This site on a calcium-binding protein asks a binder to cover a small nonpolar patch while accommodating the acidic side chains around it. Alanine and valine lie exposed on a helix, flanked by aspartates, glutamates and stretches of open backbone, and such polar groups are costly to bury without a partner.

Target sequence: MNKKQNVSSKILTDEELEKLIEEATVDCYDESECLAGFAVMIQDNLEFPFVARVIGEKVTVTGVTEEDERILAECERKGKKYNIDILDIEFTSLVKGSEWIDAYKKWKG

The starting design is a 79-residue minibinder that meets the site with two helices: NESEEVKERLKELRKAARREYKEQHRGLHEYKQIVEAIAEIEPTEAVREVLEEVKEMQKIVAKRFLALERELKELEKEQ

Computed backbone of the complex, before any changes:
């Protein structure tokens, strides 16, 4: 069963997002462990690469990492690489797995 | 069959690795907080250097774990 070709888009209710938060933060002792949980879920459920926008400019998001207590999108534009807070990217369309970014946003408040 | 057994073992290993990553993530964060508190009391060059080393360790642990998670995911898909 190959599901890589299916691009699903989901806009979840607050209740559905709370269930994702519970899953990402299971057995977490503090916010640091919760952040690690969201980083795992985001990397596991998004299909990289995908195209998005940062302050109006098109970028290719190639992965995620963590720095300074934030989950960062690894971006590439015109051969240059840089990281930006994943909550600051603008999706040009619904991306498979983006509901985990929405859950992270809701959790962070 | 052997392929299905390996796939289930990989799922178990991914769960264990995620738990370990969360624990290491918390431990480094707590260590950073302790060093930050020391730096407020005695802001020496030596303490500042330790703080920067802890921040670098945090980045390395996250980068290495996320790379490992990606590899385990691909191995599971190959089963």

All structures and binding effects described here are computed, and none has been measured. Mutations are always in the binder, and each variant is made from the running best and compared with it.

## Variant 1: R18F and R26Y

On the first helix, R18 rests on target V40 and forms a salt bridge with target D44, while R26 lies against target Y29, D30 and E33. With both made aromatic, predicted binding is far weaker, and no reliable pose emerges. Removing two positive charges that face an acidic surface is a plausible cause.

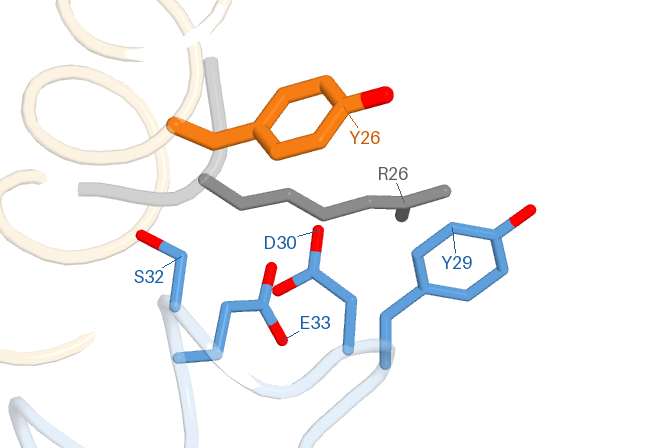
R26Y near target Y29, D30 and E33, with the old side chain gray, the new one orange and target residues blue. The close-ups each come from a single predicted structure, whose polar contacts are dashed; the discussion ignores those that don't recur across predictions.

## Variant 2: K22M and Q58E

K22 hydrogen-bonds to the backbone of target A24 and V26 and contacts target C28 and E33. Q58, on the second helix, only grazes target E69. The pair gives much weaker predicted binding and an uncertain placement. Methionine cannot donate lysine's hydrogen bonds, and the added glutamate may be repelled.

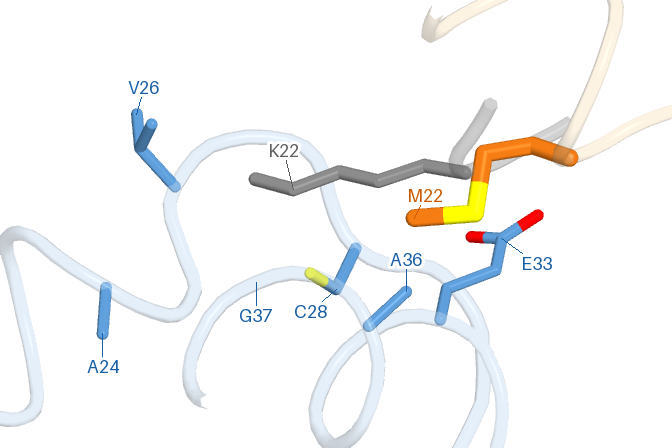
K22M beside target A24, V26, C28 and E33.

## Variant 3: R14Y, H25L and F65W

R14 pairs with target D44, and F65 touches target V40. H25 hydrogen-bonds to target S32 and E66 and sits against target L35 and A36. Predicted binding weakens sharply, leaving no dependable pose. Lost polar contacts or the bulk of tryptophan could each be responsible.

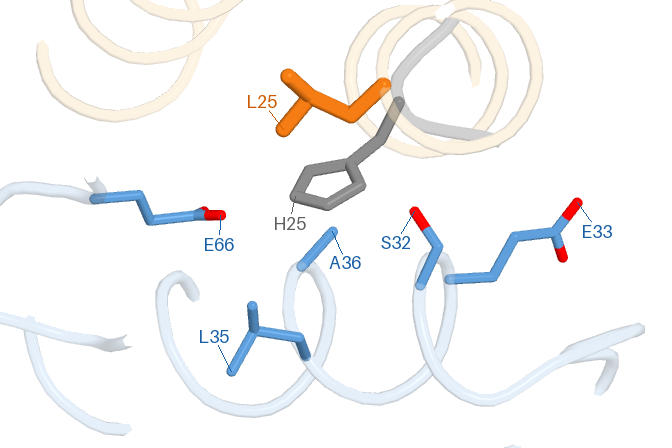
H25L laid onto the earlier pose, with target S32, L35, A36 and E66.

## Variant 4: Y21D, H25I and R26F

Y21 covers target A36 and V40 and hydrogen-bonds to target E66. H25 also reaches that glutamate, and R26 leans on the target loop at Y29 and D30. Predicted binding is far weaker, and the complex is poorly defined. Aspartate probably suits the nonpolar patch badly, though its effect cannot be separated from the other two.

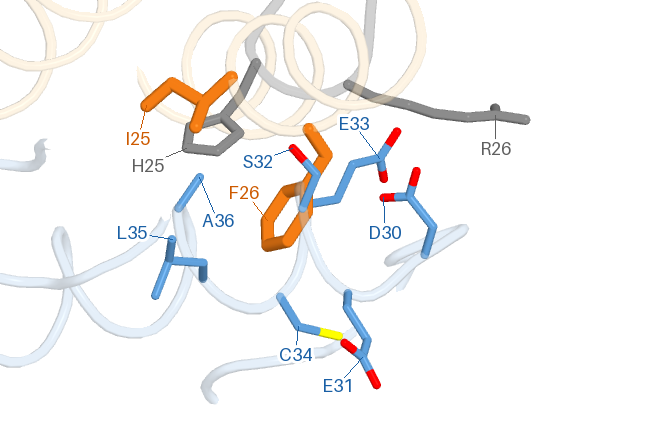
R26F and H25I overlaid on the earlier pose, along target D30 to A36.

## Variant 5: L66R and K73R

On the second helix, L66 nestles against target A39 and Q43, and K73 hydrogen-bonds to the backbone of target D44. Two arginines here make predicted binding much weaker. There is no trustworthy pose to inspect, but placing a charge in leucine's snug position is a likely cost, even on an acidic target.

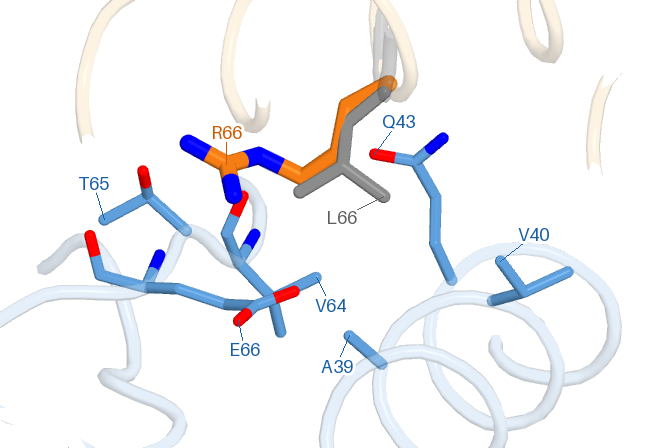
L66R superposed on the earlier pose, among target A39, V40, Q43 and T65.

## Variant 6: R19K and R64E

Neither R19 nor R64 keeps any regular contact with the target. Predicted binding is stronger, and this variant replaces the starting design as the running best. The new residues also stay clear of the target, so the contacts do not explain the gain.

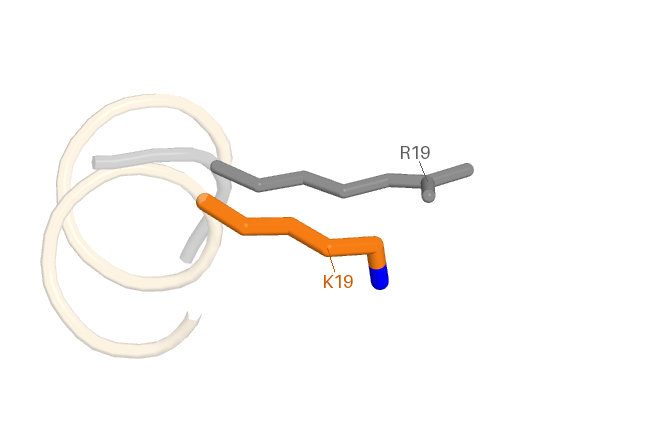
R19K, with no target residue near enough to draw.

## Variant 7: Y31I, M57V and R70K

Y31 and M57 have no lasting target contact, and R70 now only brushes target Q43. Predicted binding strengthens, and all three mutations are carried forward. I31 and V57 remain off the interface and K70 stays marginal, but binder L66 gains contact with target A39. A subtle change in how the helices sit may contribute.

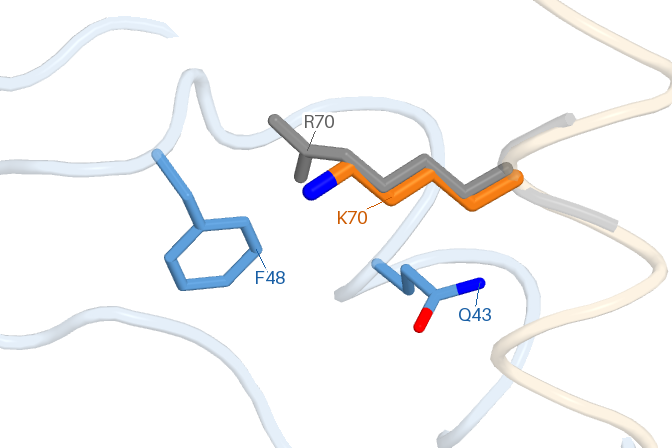
R70K near target Q43 and F48.

## Variant 8: E69R and K70M

Binder E69 touches target V40 and sits near the like charge of target D44, while K70 skims target Q43. The result is weaker predicted binding. This is despite a new salt bridge from R69 to target D44 and packing of M70 against target Q43 and F48. On the first helix, K22, H25 and R26 each lose a contact while other contacts form, so the local gains may come at the expense of overall fit.

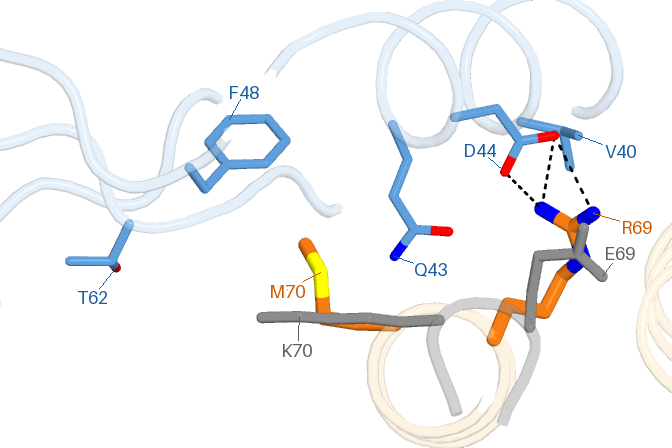
E69R and K70M with target V40, Q43, D44 and F48.

## Variant 9: K22L and H25S

K22 donates a hydrogen bond to the backbone of target V26, and H25 links target S32 and E66. Predicted binding becomes far weaker, with no settled pose. Leucine lacks a side-chain donor, and serine is probably too short to span histidine's partners.

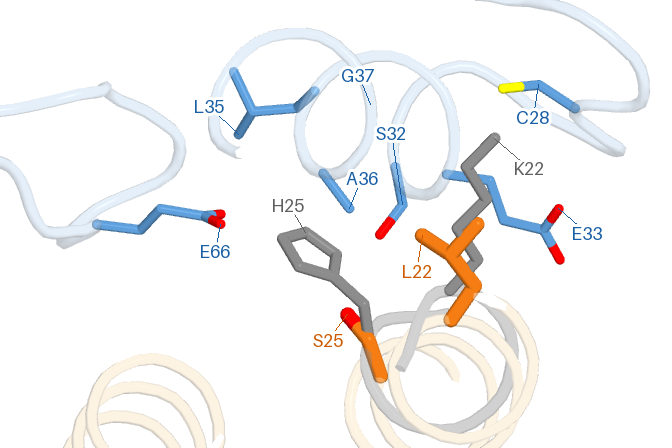
K22L and H25S placed on the earlier pose, with target C28, S32, E33 and E66.

## Variant 10: R18H, R26M and E69D

In the running best, R18 and R26 form salt bridges with target D44 and E33 respectively, and binder E69 lies on target V40. This combination has much weaker predicted binding and cannot be placed reliably. It removes two positive charges while keeping an acid at position 69, which may explain the loss.

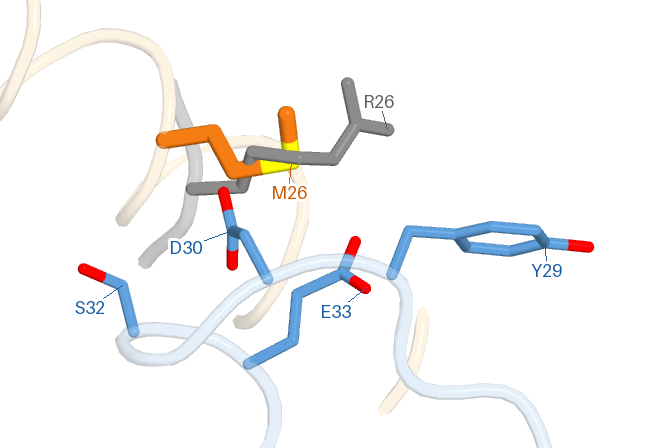
R26M beside target Y29, D30 and E33.

## Variant 11: K22R and E69I

K22 holds the backbone of target V26 and touches target C28 and E33, while binder E69 still sits close to target D44. Predicted binding is stronger, and both mutations join the running best.

R22 keeps the backbone bond, adds a salt bridge to target E33 and lies across target A36 and G37. I69 fits against target V40, Q43 and D44. Binder K73 gains backbone bonds to target Q43 and L46, although H25 loses its hydrogen bonds to target S32. Better charge pairing and relief of repulsion probably help, but neither mutation is tested alone.

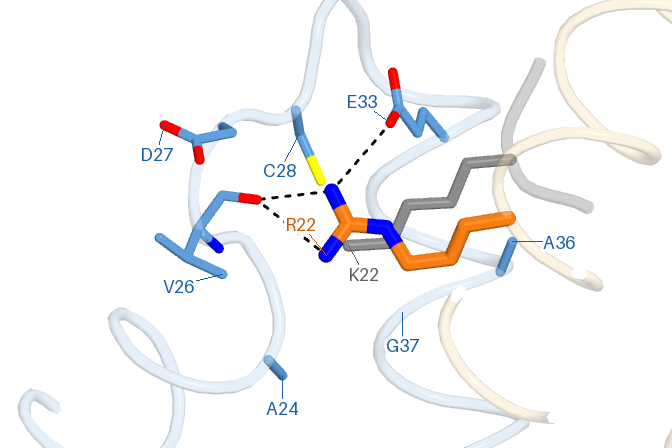
K22R among target V26, E33, A36 and G37.

## Variant 12: R14L and R26K

R14 pairs with target D44, and R26 with target E33. Replacing them leaves predicted binding far weaker. L14 makes no sustained contact, and K26 only just reaches target D27. Losing both salt bridges is the likely reason, as lysine keeps arginine's charge here without keeping its partner.

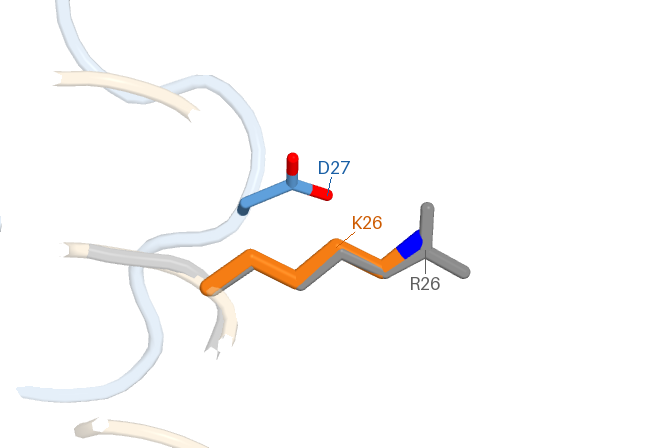
R26K near target D27, with the old binder laid onto the new pose.

## Variant 13: K63V, K70S and K73V

K63 grazes target T65. K70 now bonds to the backbone of target T62 and pairs with target E74, while K73 bonds to the backbone of target Q43, D44 and L46. Without these lysines, predicted binding weakens greatly and the pose is unresolved. The short, neutral replacements presumably cannot maintain that polar network.

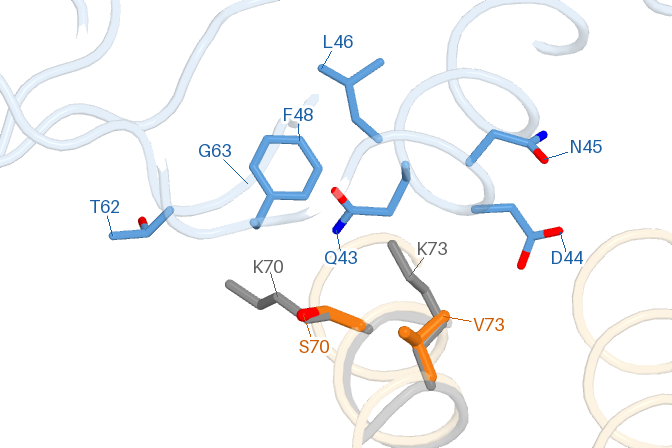
K73V and K70S overlaid on the earlier pose, with target Q43, D44, L46 and T62.

## Variant 14: R22E and K73R

R22 engages target V26 and E33, and K73 holds the backbone of target Q43, D44 and L46. Predicted binding comes out weaker. R73 reproduces the lysine's contacts, whereas E22 loses touch with the target, and binder E36 ends up near the like charge of target D30. The charge reversal is the more probable cause.

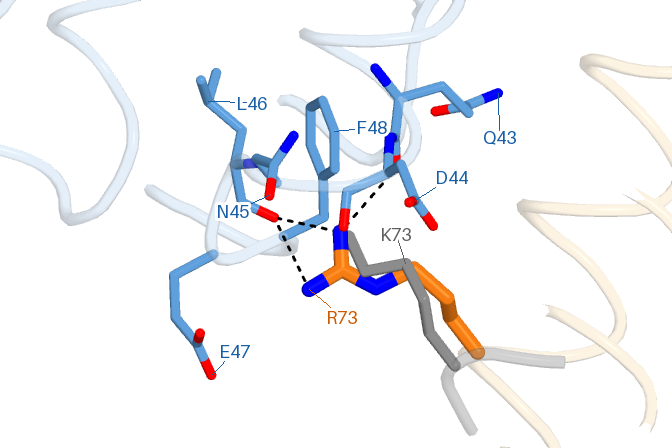
K73R with target Q43, D44 and L46.

## Variant 15: R26V and L66I

R26 pairs with target E33, and L66 sits among target A39, V40, Q43 and T65. Predicted binding is essentially unchanged, so the running best stays. V26 touches target D27, I66 keeps most of leucine's contacts, and binder K59 gains a salt bridge with target E69. The salt bridge at position 26 thus seems dispensable, at least alongside these other changes.

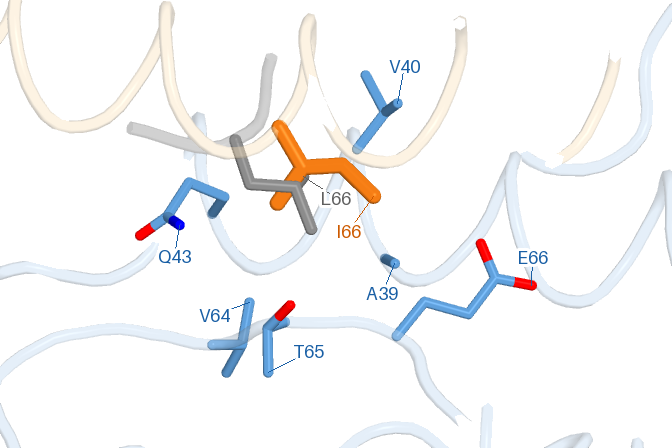
L66I among target A39, V40, Q43 and V64.

## Variant 16: A39L, F65L and K77A

In the running best, binder A39 and F65 have no persistent target contact, and K77 lightly touches target E47 and F48. The variant shows stronger predicted binding and is kept. None of the new residues engages the target steadily, so contacts offer no explanation, though better packing within the binder is possible.

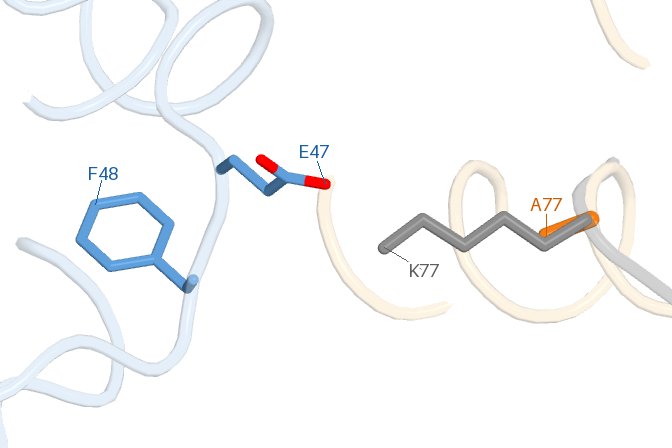
K77A near target E47 and F48.

## What the predictions favor

Variant 16 is the best overall, with far stronger predicted binding than the start and a confidently modelled interface. It carries R19K, K22R, Y31I, A39L, M57V, R64E, F65L, E69I, R70K and K77A.

Final sequence: NESEEVKERLKELRKAARKEYREQHRGLHEIKQIVEAILEIEPTEAVREVLEEVKEVQKIVAKELLALIKELKELEAEQ

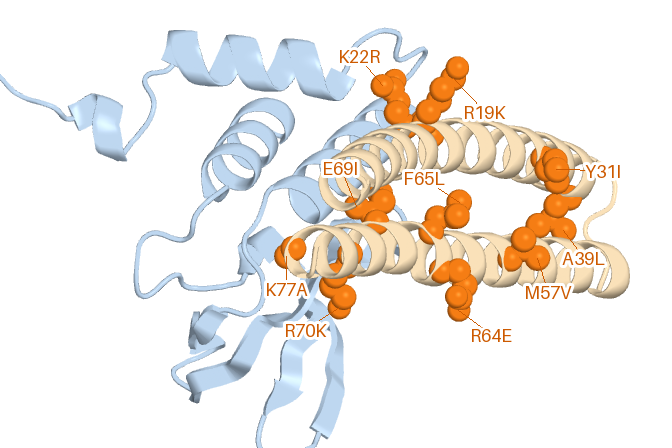
The final complex, with the target pale blue, the binder pale orange and side chains that differ from the start as orange spheres.

On the first helix, the predictions favor long, positive side chains: R14 and R18 at target D44, and R22 at target E33 and the V26 backbone. Binder R26 shares that glutamate but appears more replaceable. Y21 and H25 supply rings that both cover target A36 and hydrogen-bond to target E66.

On the second helix, they favor aliphatic residues at 66 and 69, over target V40 and Q43, and long donors at 70 and 73 that reach the target backbone. Positions outside the interface also deserve attention, since several gains come without new contacts from the mutated residues.

Because mutations always come in groups, the warnings are inferences. The predictions argue against stripping several positive charges from the interface, putting an acidic or nonpolar residue at binder position 22, replacing the rings at 21 and 25, or placing a charge at 66 or 69.